User: The target is a bacterial tRNA/rRNA methyltransferase SpoU type domain-containing protein.

Target sequence: MKQLRGKSIKKYFKNQEKRSHDIILILENIQYAKNVANIFRTAESAGVSKIFLTGISQRPPFGKGLKKVSRNSENKINYEYAEKTLDILPKIREEGYHIIAIELADHNVLLPNLKEYLNDKPKVCFIAGNEDSGVNRTTLGECDIAVTIPMYGKNPSLNVNISVGIVLFSF

Starting minibinder: SEEAAVDNLEARFDAYQGLRDIGWTEDEALAALKGTKEQQARHKRRFRILEKVKGDPDAFQAALVAIVRQ

The predicted pose of the binder on its target:
């Protein structure tokens, strides 16, 4: 077994299978800037092509402390701000994206079934919502479906960045 | 880069820990986070190492780097 270094690391990942899906992410009303910065790092690592920041979500550039959290991923991934999620969803849908809320909702696909659900959906937009209130009710009404992470603990609580990571690495 | 590989490993470990925290078994969490059975076995060992040291930020970072360098 040989350690990957420098150019070998880059060559190794260049030879990895590319993502089969075009993935974009909407961060709707994320209250804490640290969560936004964490999600940028996670999304870049997972091969997300673009992030939309809506409402109160802090947009880059990040300050020094938050650049450490994001590992400067905001320089490697496209992003755009809009005041309201509903203002951008029509164009995203027109561009062919299937729109999926990351939520505990009754109209859902459970996380273990997400990969199969996406087999015929080459373009997917995930929406992550506010840490306390989730995805806005009106935004949720415009989504095609929710992906729901089954929870089995007494007091299940997932940070929004962790939820995003779980979803993005599941397929 | 080594930094990108460390970031990817850490993000995958955080996702794994999230599933474990909400009651998924090791095997369920590994299966849900896409990979071959060989990759799952490798991740299981690596994640057990990371779990052991996650309470010490310096040891945790060193473990991430050491795993990436293997």
């Amino acid at each position: 077994m040989k350690q990957l270094r420098g150019k070998s690391i880059k060559k190794y990942f260049k030879n990895q299978e590319k993502r089969s899906h075009d993935i974009i992410l909407i961060l709707e009303n994320i209250q804490y800037a640290k969560n936004v910065a964490n999600i940028f790092r996670t999304a870049e690592s997972a091969g997300v092509s673009k992030i939309f920041l809506t409402g109160i979500s802090q947009r880059p550039p990040f300050g020094k402390g938050l650049k450490k959290v994001s590992r400067n991923s905001e320089n490697k991934i496209n992003y755009e701000y809009a005041e309201k999620t509903l203002d951008i969803l029509p164009k995203i849908r027109e561009e062919g994206y299937h729109i999926i809320a990351i939520e505990l909702a009754d109209h859902n696909v459970l996380l273990p079934n997400l990969k199969e659900y996406l087999n015929d959906k080459p373009k997917v937009c995930f929406i992550a919502g506010n840490e306390d209130s989730g995805v806005n009710r009106t935004t949720l009404g415009e989504c095609d479906i929710a992906v729901t992470i089954p929870m089995y603990g007494k007091n299940p609580s997932l940070n929004v960045n962790i939820s995003v990571g779980i979803v993005l690495f599941s397929f | 880069s080594e930094e990108a590989a460390v970031d990817n490993l850490e993000a995958r470990f955080d996702a794994y820990q999230g599933l474990r925290d909400i009651g998924w078994t090791e095997d369920e969490a590994l299966a849900a986070l896409k990979g071959t059975k060989e990759q799952q076995a490798r991740h299981k060992r690596r994640f057990r190492i990371l779990e052991k040291v996650k309470g010490d930020p310096d040891a945790f970072q060193a473990a991430l780097v050491a795993i990436v360098r293997q």

All structures and binding effects here are computed estimates, untested by experiment.

Does predicted binding get worse or better with N8P and L33F in the binder?

Expert: Worse, most likely. Binder Asn8 hydrogen-bonds to the backbone of target Ser45, and binder Leu33 rests against target Phe169. The variant has no reliable placement on the target. Proline cannot donate that bond and may distort the first helix, though Phe33 could also contribute. The starting design remains the current lead.

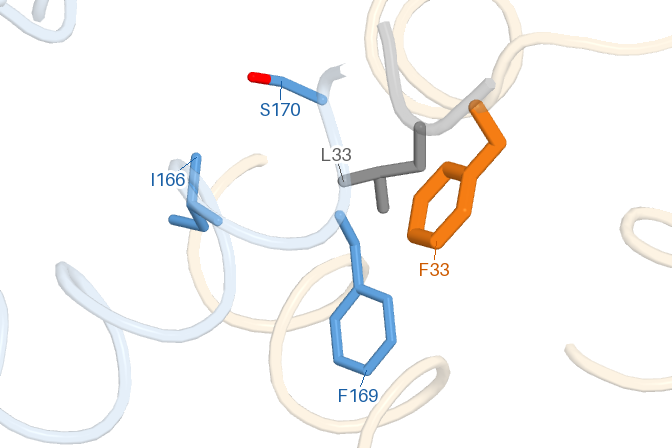
L33F beside target Ile166, Phe169 and Ser170, with the old side chain gray, the new one orange and target residues blue. Only one of the repeated predictions is pictured each time, with dashes for its possible hydrogen bonds; some don't hold up in repeat predictions, and the text doesn't count them.

User: What is the net predicted effect of E10Q with W24Y?

Expert: A large modeled gain in binding. Binder Gln10 replaces glutamate's salt bridges to target Arg41 and Arg71 with hydrogen bonds. In a binder loop, Tyr24 keeps tryptophan's hydrogen bond to the target's Pro150 backbone and its packing against Pro150 and Tyr152, but loses Leu111 and Pro112. These contacts do not explain the gain, and neither substitution can take sole credit. Both enter the current lead.

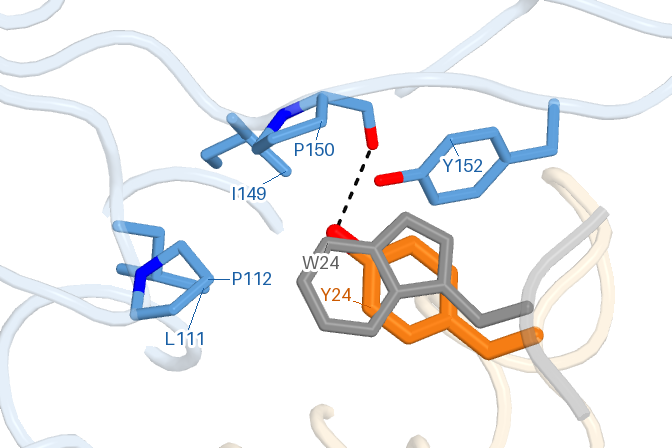
W24Y with target Leu111, Pro112, Pro150 and Tyr152.

User: Identify the modeled impact of Q10K and R12L.

Expert: Predicted binding strength decreases sharply. Binder Gln10 bonds to target Arg41 and Arg71, while binder Arg12 lies against target Phe169. No dependable complex emerges for the variant. Lysine would bring positive charge toward the two target arginines, and leucine may fit the ring less well. Neither is kept.

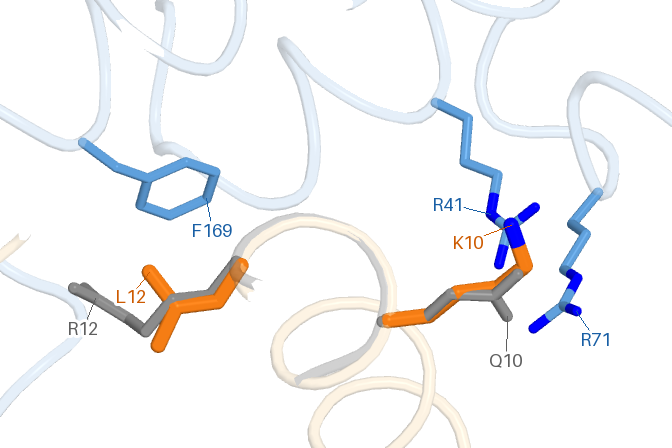
Q10K and R12L with target Arg41, Arg71 and Phe169.

User: What happens to predicted binding with Q10E, A11L, Y24F and K37P?

Expert: It likely falls a long way, and the binder's position becomes uncertain. Binder Phe24 lacks the hydroxyl that presumably bonds to the target's Pro150 backbone, and proline may disturb the third helix, where Lys37 has no lasting target contact. Glu10 restores the starting residue, and Leu11 adds bulk beside target Phe169. Their effects cannot be separated, and the current lead stands.

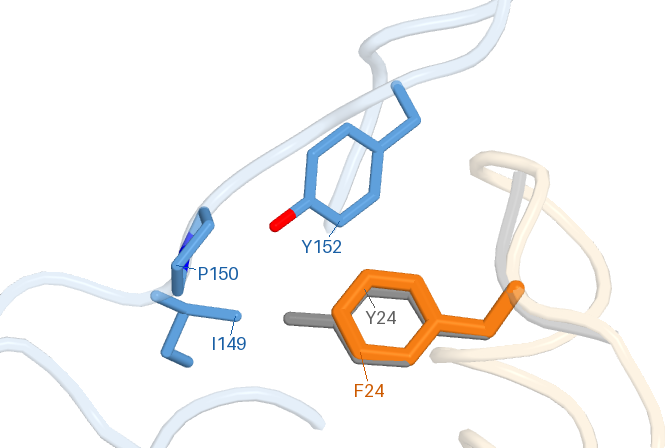
Y24F with target Ile149, Pro150 and Tyr152.

User: So if I introduce I22G, does predicted binding go down?

Expert: Yes, it is expected to drop steeply. Binder Ile22, in the first helix, packs against target Met151 and Leu158, and its backbone hydrogen-bonds with those of target Tyr152 and Gly153. Glycine leaves no convincing bound arrangement, probably because it removes the hydrophobic anchor and loosens that backbone. Ile22 stays.

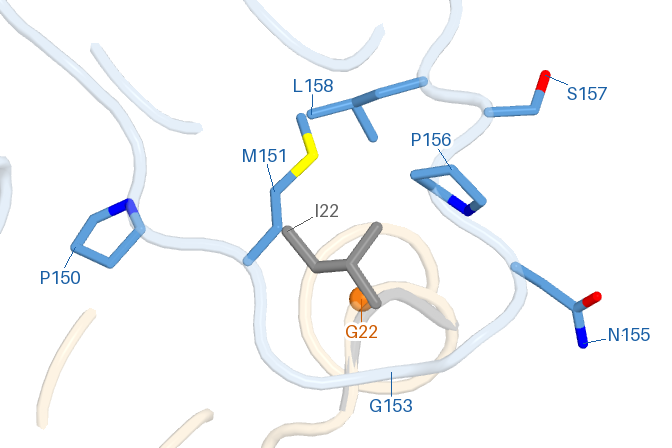
I22G with target Met151, Gly153, Pro156 and Leu158.

User: Characterize the computed effect of A11V, A15F, K34P and R69Y.

Expert: Strongly unfavorable: predicted binding suffers, with no trustworthy fit. Binder Ala11 and Ala15 sit against target Phe169 and Ile166, respectively. Binder Lys34 makes a backbone hydrogen bond with target Phe169 and packs on Phe171, while binder Arg69 only grazes target Ile9. Phenylalanine may crowd alanine's space, or proline may reshape the loop, but no cause is isolated. All four are dropped.

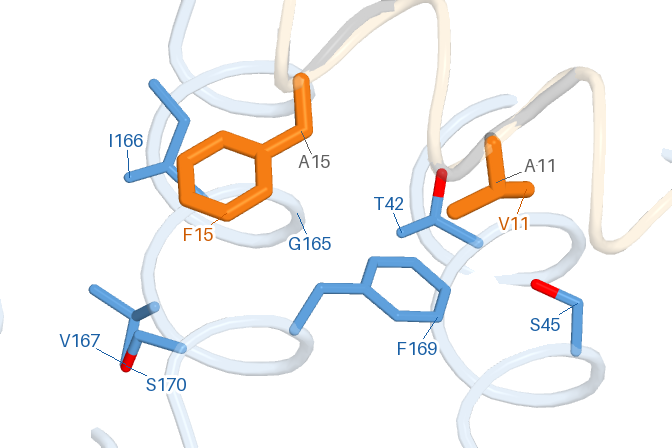
A15F and A11V with target Thr42, Ser45, Ile166 and Phe169.

User: Is modeled binding worse or better with L33E and R42H?

Expert: Much worse, most likely, and the variant cannot be placed with confidence. Binder Leu33, in the second helix, covers target Phe169, where a carboxylate would be a poor substitute for a hydrophobic side chain. Binder Arg42 has no regular target contact, though changing it might affect the fold. The current lead is unchanged.

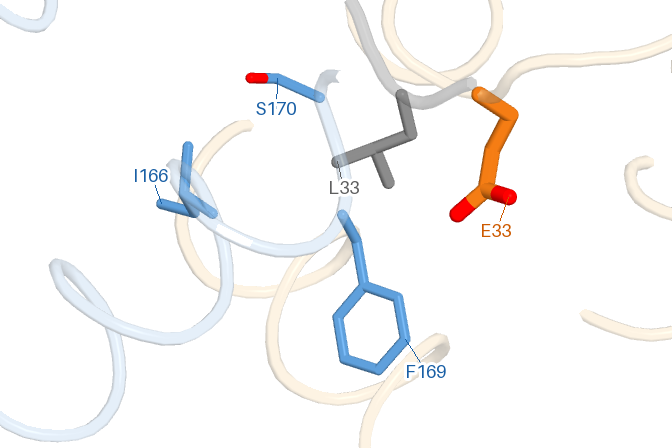
L33E with target Ile166, Phe169 and Ser170.

User: What net effect is predicted for A11E with D21E?

Expert: A large predicted loss, with no settled binding mode. Binder Ala11 contacts target Phe169, so glutamate may bury a charge against the ring despite target Arg41 nearby. Binder Asp21 only brushes target Asn155, making its extension the less obvious suspect. Neither carries forward.

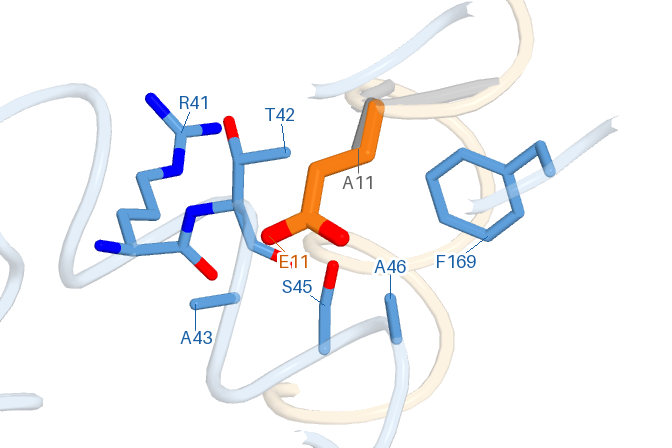
A11E with target Arg41, Thr42, Ser45 and Phe169.

User: Identify the predicted impact of G18K.

Expert: Computed binding strength decreases greatly. Binder Gly18, in the first helix, lightly touches target Leu158, Ile162 and Ile166. The lysine variant finds no reliable seat, suggesting that a long, charged side chain is unwelcome on this close hydrophobic surface. Gly18 stays.

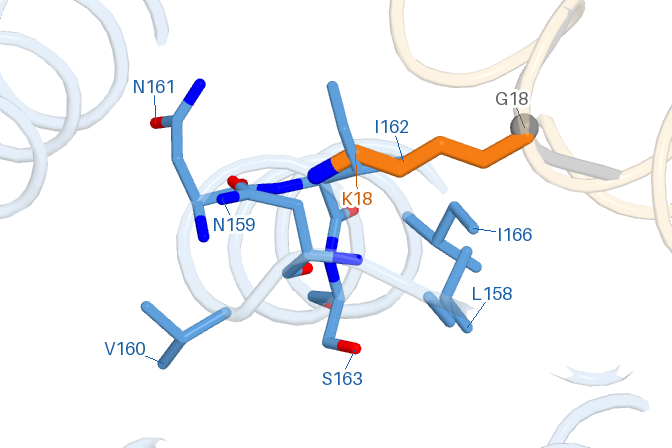
G18K with target Leu158, Ile162 and Ile166.

User: What happens to modeled binding in the Q10S variant?

Expert: It likely goes far down. Binder Gln10 hydrogen-bonds to target Arg41 and Arg71, whereas the serine variant has no well-defined position. Serine may be too short to reach them, and it also favors helices less. Gln10 is retained.

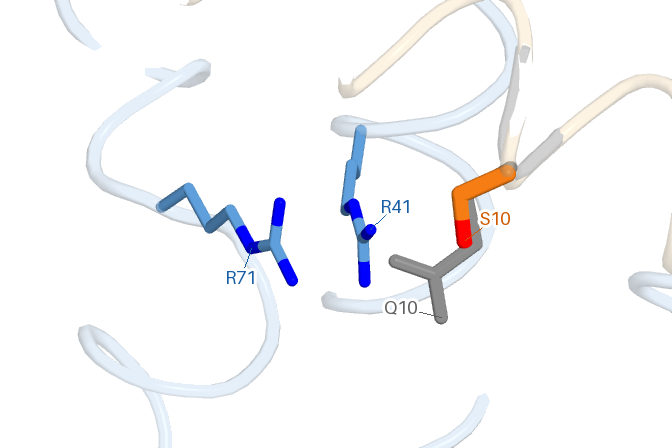
Q10S with target Arg41 and Arg71.

User: If I introduce G23Y, does computed binding go down?

Expert: Yes, a large drop is predicted, and the bound arrangement becomes doubtful. Binder Gly23 sits in a loop, just skimming target Tyr152 and Gly153. Tyrosine may crowd them or resist a turn that glycine adopts easily. The current lead keeps Gly23.

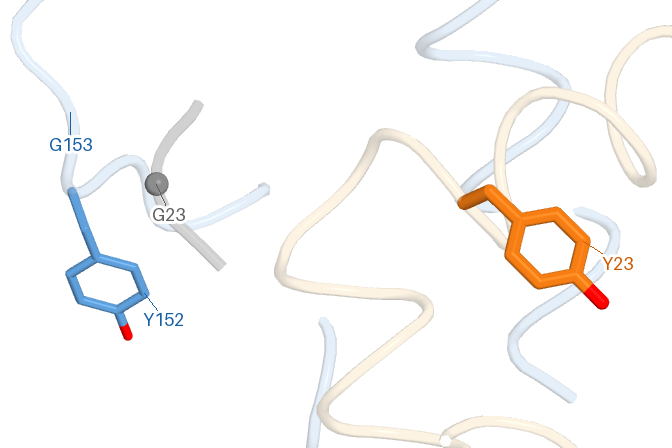
G23Y with target Tyr152 and Gly153.

User: Characterize the predicted effect of A32I.

Expert: Strongly favorable: modeled binding improves. Binder Ala32, in the second helix, scarcely reaches target Leu111 and Ser170. Isoleucine packs against target Leu111 and Pro112, the patch that binder Trp24 originally covered. That hydrophobic contact apparently outweighs the loss of backbone hydrogen bonds from binder Ile22 to target Gly153 and from binder Lys34 to target Phe169. A32I joins the current lead.

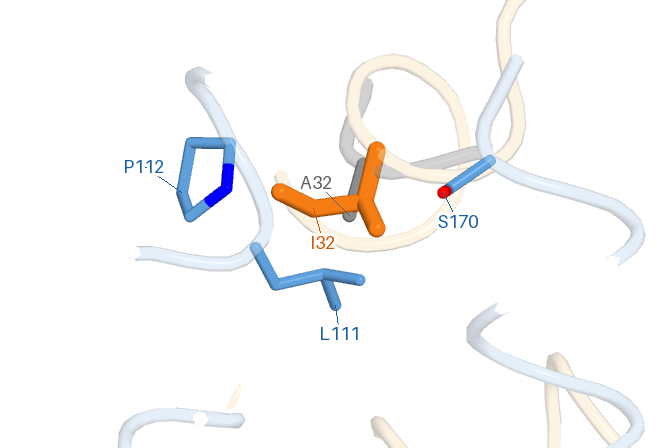
A32I with target Leu111, Pro112 and Ser170.

User: Does predicted binding get worse or better with A11L, D14E, K34F and Q61E?

Expert: Much better, most likely. Binder Leu11 keeps alanine's contact with target Phe169 and adds packing against Arg41. Binder Glu14, like the aspartate before it, only grazes target Ile162. Binder Phe34 gives up lysine's contacts with target Lys115 and Ser170, and position 61 has no steady contact either way.

The binder also shifts. Its Asp7 gains packing and a salt bridge with target Arg41, and its Asn8 gains a hydrogen bond to target Ser45. Leu11 is a plausible contributor, but it is not isolated and also appears in an earlier step with a predicted loss. All four enter the current lead.

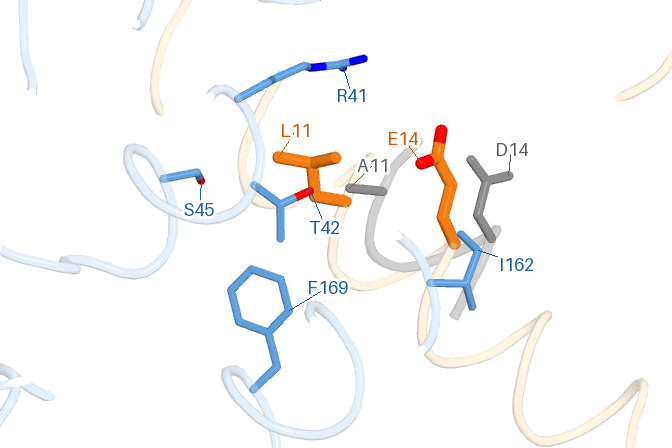
A11L and D14E with target Arg41, Ser45, Ile162 and Phe169.

User: What is the net modeled effect of L9N with L33F?

Expert: A large predicted loss, leaving no credible placement. Binder Leu33 still packs against target Phe169, and a rigid ring may not fit there. Both steps containing L33F lose ground, but each has a second substitution. Here binder Leu9 lacks a steady target contact, yet asparagine could weaken its helix. Both leucines stay.

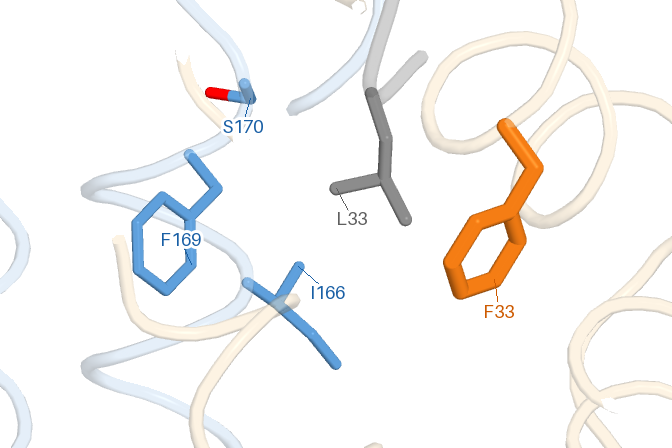
L33F with target Ile166, Phe169 and Ser170.

User: Identify the computed impact of R12N.

Expert: Predicted binding strength decreases sharply, and the complex is no longer well defined. Binder Arg12 lies against target Phe169. Its long, positively charged side chain may suit the ring in a way that asparagine, or leucine earlier, cannot match. Arg12 remains.

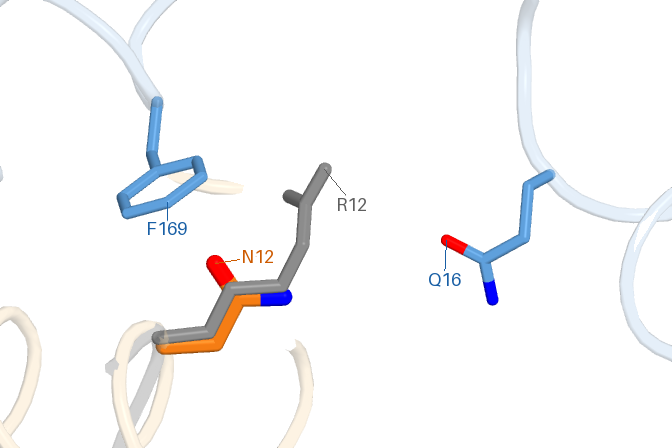
R12N with target Gln16 and Phe169.

User: What happens to predicted binding with D7N and L19K?

Expert: It likely falls far, with no dependable bound position. Binder Asp7 forms salt bridges with target Arg41 and Arg71, which neutral asparagine cannot make. Binder Leu19 packs against target Ile166, where lysine would put charge on a hydrophobic surface. Either could be responsible, and the current lead stands.

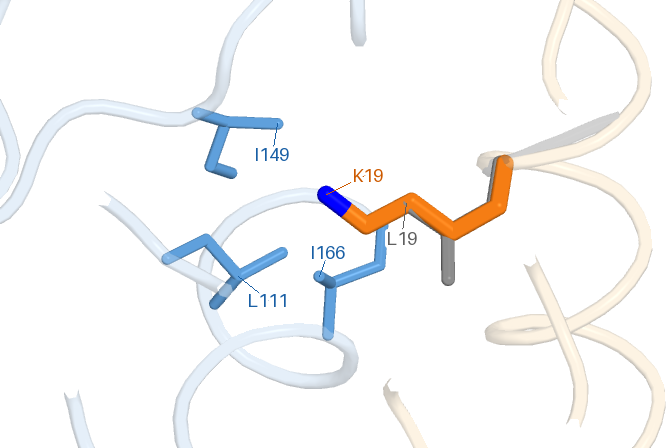
L19K with target Leu111, Ile149 and Ile166.

User: Which design is best overall, and what does this target want?

Expert: The best carries E10Q, A11L, D14E, W24Y, A32I, K34F and Q61E. It has a confidently modeled interface and is predicted to bind far better than the starting design.

Its sequence is: SEEAAVDNLQLRFEAYQGLRDIGYTEDEALAILFGTKEQQARHKRRFRILEKVKGDPDAFEAALVAIVRQ

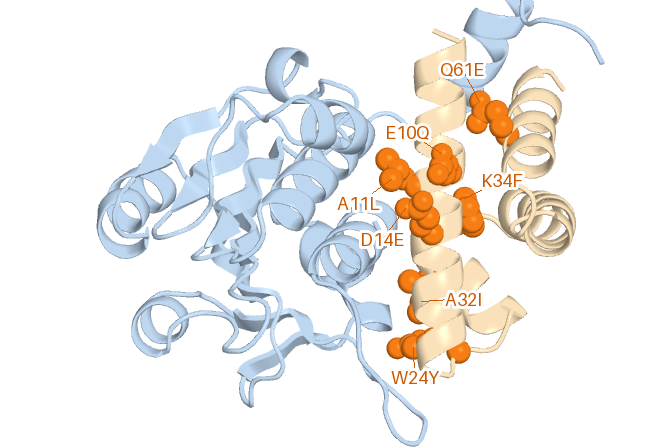
The whole final complex, with the target pale blue, the binder pale orange and side chains that differ from the start as orange spheres.

The predictions favor broad hydrophobic coverage. Binder Leu11, Leu33 and the long Arg12 surround target Phe169, while binder Ala15 and Leu19 cover target Ile166. Binder Ile22 anchors against target Met151, Pro156 and Leu158, and binder Ile32 reaches target Leu111.

They also favor well-placed polar partners: an acid at binder position 7 for target Arg41 and Arg71, glutamine at 10 for target Arg41, and asparagine at 8 for target Ser45. Binder position 24 suits an aromatic that can hydrogen-bond to the target's Pro150 backbone.

The clearest things to avoid, judging by single substitutions, are shortening binder Gln10, Arg12 or Ile22 and putting large side chains at binder Gly18 or Gly23. Less certainly, because they appear only in combinations, the predictions disfavor new prolines, charges at binder positions 11, 19 and 33, and phenylalanine at 15, 24 or 33.